# Designing a helical binder against a phosphotyrosine phosphatase domain

A phenylalanine sits on a strand at this target's surface, with a histidine beside it and charged helices nearby. The target is a phosphotyrosine protein phosphatase I domain-containing protein, and the binder is an 81-residue helical minibinder.

Target sequence: MVTVLFICTGNAARSQMAEGLLKNMNSRLNVLSAGTKPEGLNPKATIAMEKIGIDISNQISKNITDLEWKEADYAITLCGSANETCVSMPWPENCIKFHWPIKDPKTAEEFQIARDDIKRRIEKFLEEL

Starting binder: QSLAELERFYYREEDYLNDRRMRRHRRRMQRQRARRERERQGQAGQGQQQDEQDEQQDEQDEQQDEQMAEIMRGLGRILAA

The predicted pose of the binder on its target:
């Protein structure tokens, strides 16, 4: 089973929406998200996802150090700060790393833009598997 | 403004580097699948020299892209300030 780990600093918005999107689009993957400084699930992310029929309200904001991050087959960072941290971590050679630069959303509209951008990147990612 | 231009450049270049990384990954996966299929058909070793040449090219491209990626990480720190 392929494990995909989405990472951002807070694990509050972008990585949570990515987790929800990929889980909804492919049930064969083990999809996780984490942060380097977790901040709790942001309600604007929950609202943005609900608008497209995806319920992420049960997802948990968590620290990457609390996960078996070395078990990931793909590690995908969504912000520059998380990318900086992840570049320096001793990932196994078989872990494929990507960086999807998504601007930190602030407004409800920006959350929807970020959600849609992440969805497009996930669609492309799934085509390459 | 100059800062806004730098920000647009940053996201454009990060997307470009990511697209190149995805394409390299696809090529590597395709070579691996093709190699496994040849082994399954009793043709182990066919295409090994071509596979090695293709991987060497991907490694060169990856090394060049990583140099640019390091520059872009620095720019990202400036924009986050």
């Amino acid at each position: 089973m392929v494990t995909v780990l989405f990472i951002c600093t807070g694990n509050a918005a972008r990585s949570q929406m990515a987790e929800g999107l990929l889980k909804n689009m492919n049930s064969r993957l083990n999809v996780l998200s984490a942060g380097t400084k977790p901040e709790g699930l942001n309600p604007k992310a929950t609202i943005a996802m609900e608008k497209i029929g995806i319920d992420i309200s049960n997802q948990i904001s968590k620290n990457i150090t609390d996960l078996e991050w070395k078990e990931a087959d793909y590690a995908i960072t969504l912000c520059g700060s998380a990318n900086e941290t992840c570049v320096s971590m001793p990932w196994p050679e078989n872990c494929i790393k990507f960086h999807w630069p998504i601007k930190d959303p602030k407004t409800a509209e920006e959350f929807q833009i970020a959600r849609d951008d992440i969805k497009r990147r996930i669609e492309k990612f799934l085509e390459e598997l | 403004q100059s800062l806004a231009e730098l920000e647009r450049f940053y996201y454009r270049e990060e997307d470009y580097l990511n697209d190149r990384r995805m394409r390299r990954h696809r090529r590597r996966m395709q070579r691996q699948r093709a190699r496994r299929e040849r082994e399954r058909q009793g043709q182990a070793g066919q295409g090994q020299q071509q596979d090695e040449q293709d991987e060497q090219q991907d490694e060169q491209d990856e090394q060049q892209d990583e140099q640019m990626a390091e520059i872009m990480r620095g720019l990202g720190r400036i924009l986050a300030a």

Every structure here, like every gain, loss or tie, is calculated rather than measured.

The binder's first helix crosses the target's Phe98 and His99, while its second meets the target's Glu84 and Val87. Each design makes replacements in the binder and is compared with the parent sequence, the best one so far.

## Tyr10 to Thr, Arg21 to Trp, His25 to Val, Arg77 to His

What do these replacements across both helices do? Computed binding drops sharply, and no reliable complex emerges. Valine cannot keep His25's hydrogen bond to target Tyr74, and histidine is a poor substitute in Arg77's salt bridge to target Glu84. Either loss could contribute.

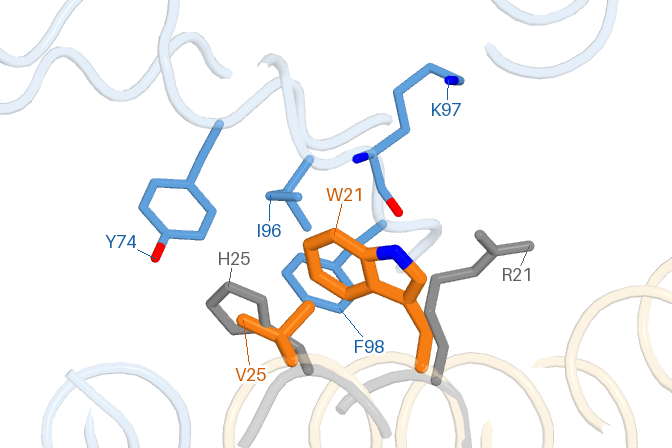
His25 to Val and Arg21 to Trp, overlaid on the parent's pose near target Tyr74 and Phe98, with old side chains gray, new ones orange and target residues blue. Throughout, dashed lines are the polar contacts of just the one model drawn; a bond that most other predictions lack is treated as absent in the text.

## Leu3 to Pro, Phe9 to Leu, Arg21 to Glu, Glu39 to Gln

How does this first-helix set fare? It scores below the parent sequence, with its placement uncertain. Only Arg21 had a steady contact, against target Phe98. Reversing its charge may hurt, but so may proline in a helix.

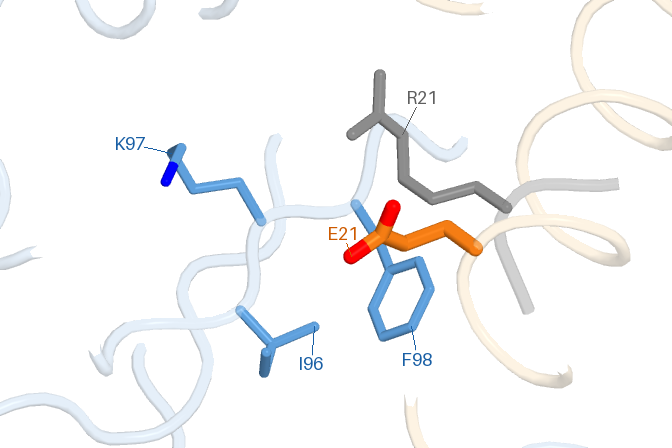
Arg21 to Glu beside target Ile96, Lys97 and Phe98.

## Arg33 to Pro

What does proline do here? Computed binding falls steeply, leaving no dependable pose. Arg33 only grazes target Glu128 and Leu129, so the likelier cause is proline disrupting the helix.

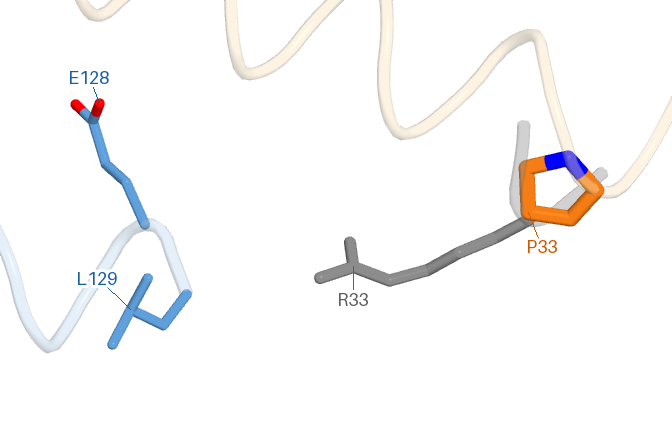
Arg33 to Pro near target Glu128 and Leu129.

## Arg21 to Met, Arg33 to Tyr

What if both arginines become uncharged? The design scores far below its parent and cannot be placed confidently. Methionine could in principle rest on target Phe98 as Arg21 does, and Arg33 is peripheral, so the contacts leave this unexplained.

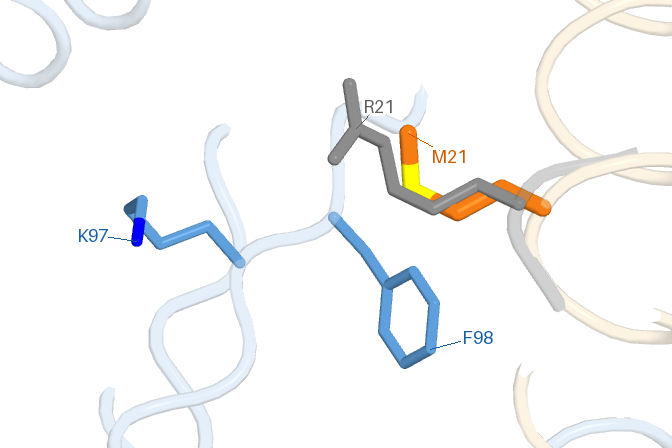
Arg21 to Met beside target Lys97 and Phe98.

## Asp15 to Met

How does methionine compare with aspartate? Computed binding goes far down, and the pose becomes uncertain. Asp15 forms a salt bridge with target Arg121, which methionine cannot do. This lone replacement suggests that the charge pair helps anchor the helix.

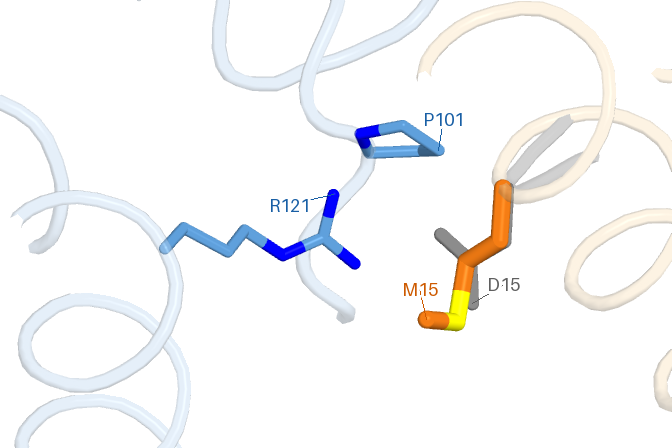
Asp15 to Met near target Pro101 and Arg121.

## Arg73 to Tyr, Arg77 to Tyr

What do tyrosines do on the second helix? They score far below the arginines, with no trustworthy pose. Arg73 lies against target Glu84 and Val87, and Arg77 pairs with Glu84. Neutral rings probably suit this acidic spot poorly.

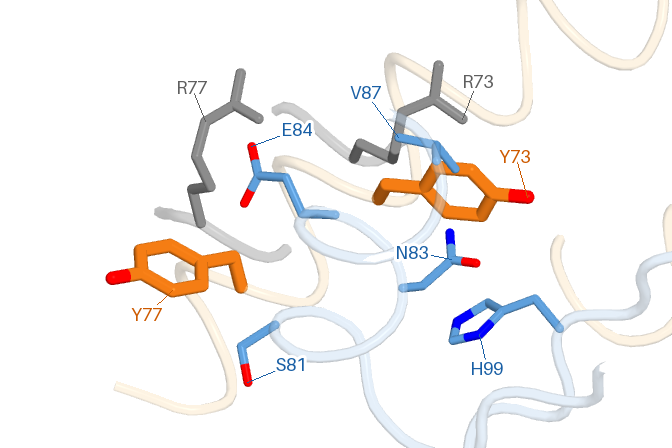
Arg73 to Tyr and Arg77 to Tyr near target Glu84 and Val87.

## Arg73 to Lys, Arg77 to Met

And lysine with methionine? Computed binding plunges, again without a settled pose. Lysine keeps a positive charge near target Glu84, but that evidently cannot make up for losing both arginines, including Arg77's salt bridge.

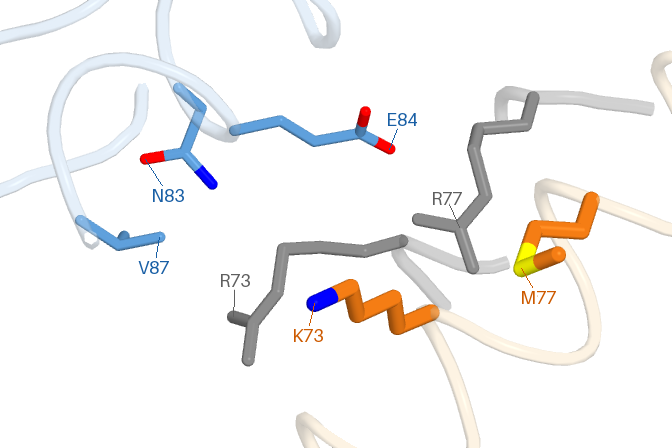
Arg73 to Lys and Arg77 to Met near target Glu84 and Val87.

## Arg21 to Lys, Met29 to Val

What follows from these conservative replacements? The design scores about level with the parent sequence, which stays. Lys21 still lies on target Phe98 and also hydrogen-bonds to the backbone of target Lys97. Position 29 has no steady contact either way. Arginine itself seems dispensable at 21.

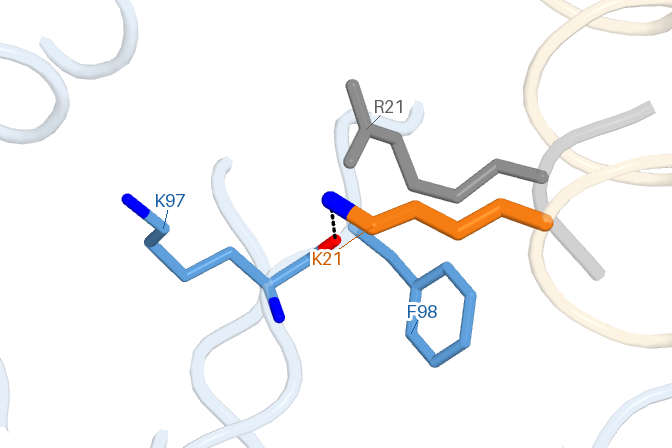
Arg21 to Lys beside target Lys97 and Phe98.

## Asp15 to Lys, Asn18 to Phe, Arg73 to Val, Arg77 to Asp

How does this reshuffling of charge and size fare? It scores far below the parent, with no credible pose. In the parent's arrangement, Lys15 would face target Arg121 and Asp77 would face target Glu84, turning attraction into repulsion. The effects of Phe18 and Val73 cannot be separated out.

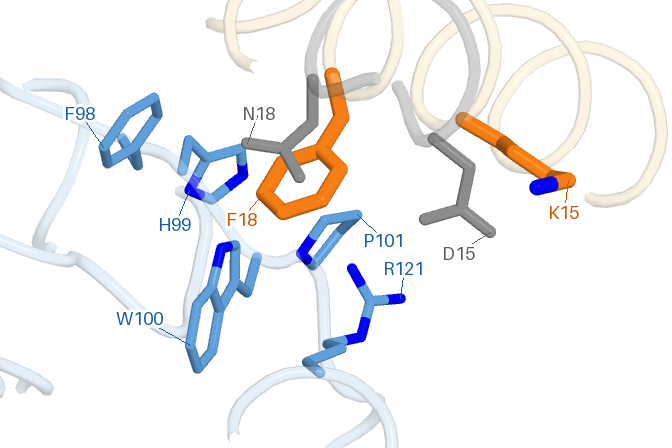
Asn18 to Phe and Asp15 to Lys, overlaid on the parent's pose near target Phe98, His99 and Arg121.

## Arg77 to Gln

What does glutamine alone do? Computed binding goes down. Gln77 still touches target Glu84, but the salt bridge is gone, which suggests that the charge matters beyond simple contact.

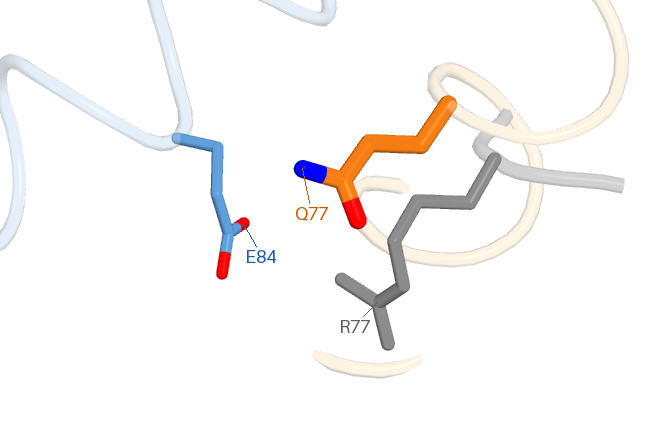
Arg77 to Gln beside target Glu84.

## Glu7 to Thr, Asn18 to Asp

What if one acid leaves and another arrives? The design lands far below its parent, without a reliable pose. Threonine gives up Glu7's salt bridge to target Lys103. Asn18 brushes the target's Phe98–Trp100 stretch, and aspartate lacks its ability to donate a hydrogen bond. Either could be responsible.

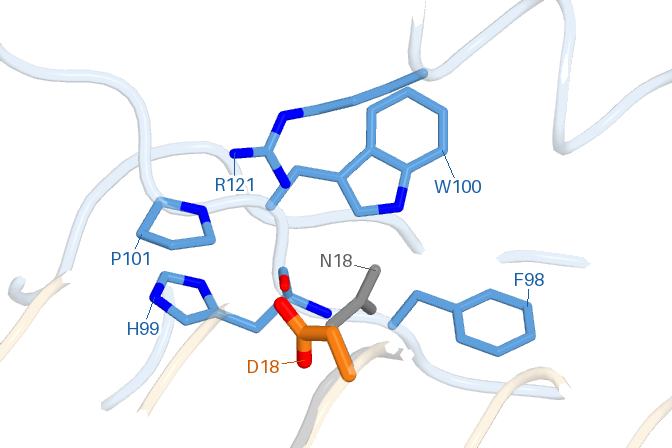
Asn18 to Asp, overlaid on the parent's pose near target Phe98, His99 and Trp100.

## Glu14 to Gln, Gly76 to Glu

What comes of one replacement on each helix? Computed binding rises sharply, and this becomes the parent sequence. Gly76 had no steady contact, whereas Glu76 hydrogen-bonds to target His99 and the backbone of target Gly80. Gln14 keeps the packing on target His99 and Pro101.

The binder's Tyr10 and Asn18 also gain hydrogen bonds to His99, though its Arg26 loses a salt bridge to target Glu128. Gripping His99 from both helices plausibly explains the gain, but neither replacement is tested alone.

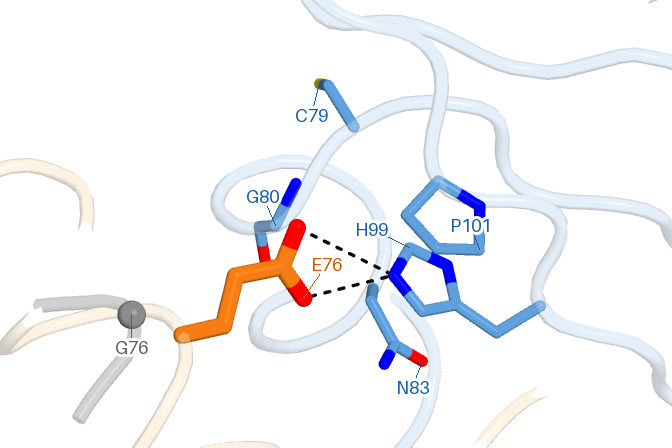
Gly76 to Glu near target Gly80 and His99.

## Arg23 to Gln

How does glutamine fare here? It scores below the parent sequence. Neither side chain steadily touches the target, but the binder's Arg21 loses contact with target Ile96 and the Lys97 backbone. The effect appears indirect, and its cause is unclear.

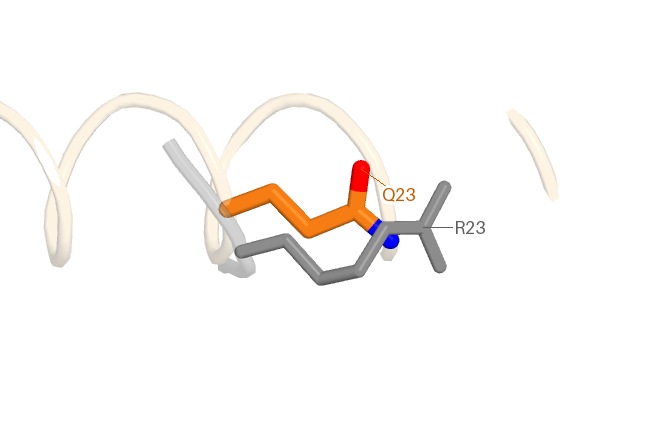
Arg23 to Gln, with no target residue close enough to draw.

## Arg8 to Glu, Tyr11 to Leu, Gly74 to Ala, Ile78 to Leu

What does this combination do? Computed binding goes up, and all four carry forward. Leu11 keeps Tyr11's packing on target Pro101 but not on Lys103, and the binder's Arg26 loosens from target Glu128. The other replaced positions make no steady contact. Alanine may stabilize the helix better than glycine, but the contacts do not explain the gain.

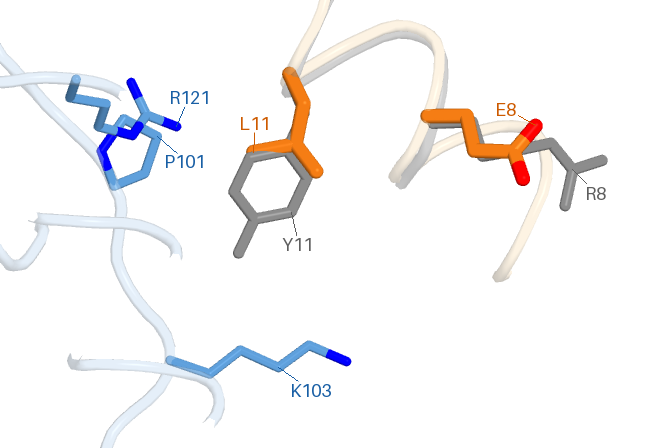
Tyr11 to Leu and Arg8 to Glu near target Pro101, Lys103 and Arg121.

## Leu11 to Phe, Arg26 to Gln, Arg73 to Lys, Arg77 to Asn

How do these replacements compare? The design scores far below its parent, and its placement is doubtful. Asn77 cannot form the salt bridge to target Glu84, and Lys73 may not reproduce arginine's packing on target Asn83, Glu84 and Val87. Phe11 and Gln26 may also contribute.

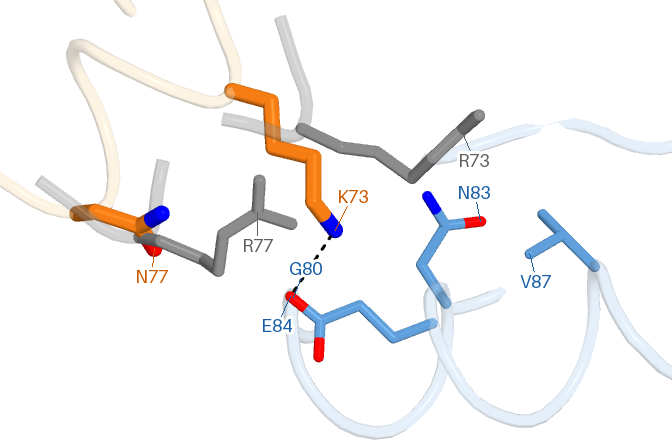
Arg73 to Lys and Arg77 to Asn near target Asn83, Glu84 and Val87.

## Arg21 to Ile

What does isoleucine do here? Computed binding climbs steeply, making this the new parent sequence. Ile21 gives up arginine's hydrogen bond to the target's Lys97 backbone and keeps the packing on Phe98. The binder's Gln14 gains a hydrogen bond to the backbone of target His99.

A compact, branched hydrocarbon probably seats well on the aromatic ring. Greasiness alone may not suffice, since methionine and tryptophan appeared in low-scoring designs, albeit with other replacements.

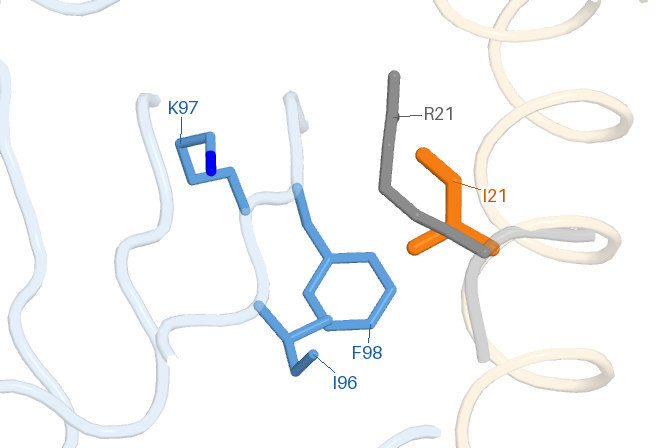
Arg21 to Ile beside target Ile96, Lys97 and Phe98.

## Tyr16 to Arg, Ile21 to Glu, Ala44 to Pro, Glu76 to Gly

What happens with this set? Computed binding goes far down. Gly76 loses the bonds to target Gly80 and His99, and Glu21 puts a charge against target Ile96 and Phe98. The binder's Gln14 and His25 also lose hydrogen bonds to target His99 and Tyr74, respectively. Positions 16 and 44 make no steady contact, so 21 and 76 are the likelier causes.

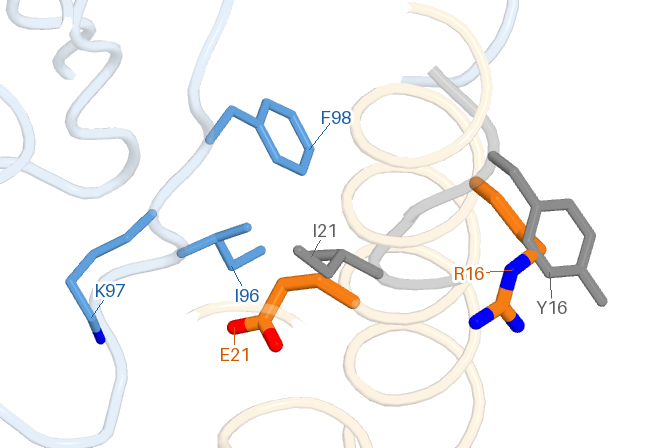
Ile21 to Glu and Tyr16 to Arg, with target Ile96, Lys97 and Phe98.

## Gln14 to Trp, Asp19 to Arg, His25 to Gln, Glu70 to Gln

How does this group fare? It scores far below the parent sequence. Trp14 still packs on target His99 and Pro101 but loses the backbone hydrogen bond. Arg19 forfeits the salt bridge to target Lys124, and Gln25 lets go of target Tyr74, while position 70 stays out of contact. The binder's Asp15 and Glu76 also lose bonds to target Arg121 and His99, so the damage is probably shared.

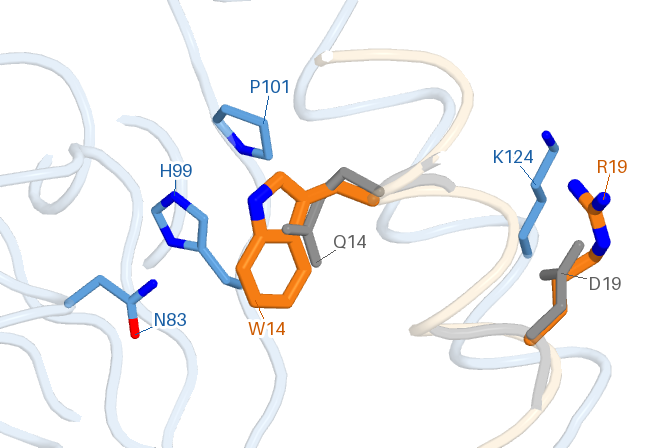
Gln14 to Trp and Asp19 to Arg near target His99, Pro101 and Lys124.

## What this target wants from a binder

The best design comes from Arg21 to Ile and also carries Glu8, Leu11, Gln14, Ala74, Glu76 and Leu78. It scores far above the start, with a confidently predicted interface.

Final binder: QSLAELEEFYLREQDYLNDRIMRRHRRRMQRQRARRERERQGQAGQGQQQDEQDEQQDEQDEQQDEQMAEIMRALERLLAA

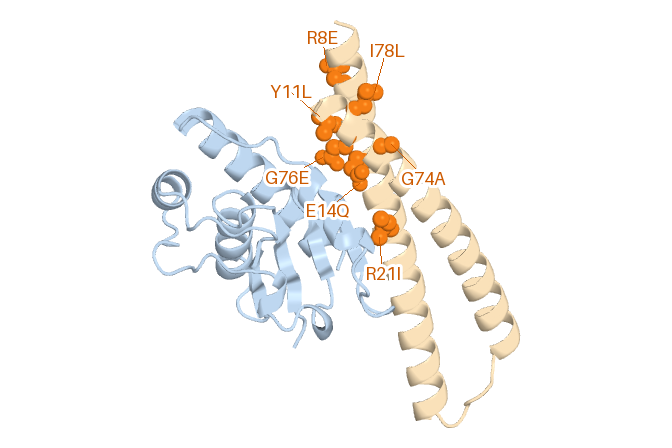
The final complex, with the target pale blue, the binder pale orange and side chains that differ from the start as orange spheres.

The predictions favor nonpolar cover for the target's Phe98, from binder Ile21 and Met22, and for its Pro101, from binder Tyr10 and Leu11. Beside this they favor polar partners: binder Gln14 and Asn18 for the target's His99 backbone, Glu76 for His99 and Gly80, and His25 for Tyr74. Of these, only Ile21 is introduced on its own.

They also favor complementary charges around this center. Binder Asp15 and Asp19 meet target Arg121 and Lys124, while binder Arg73 and Arg77 flank target Glu84. They disfavor removing the charge at 15 or 77 and placing proline at 33, and, less certainly, an acid at 21.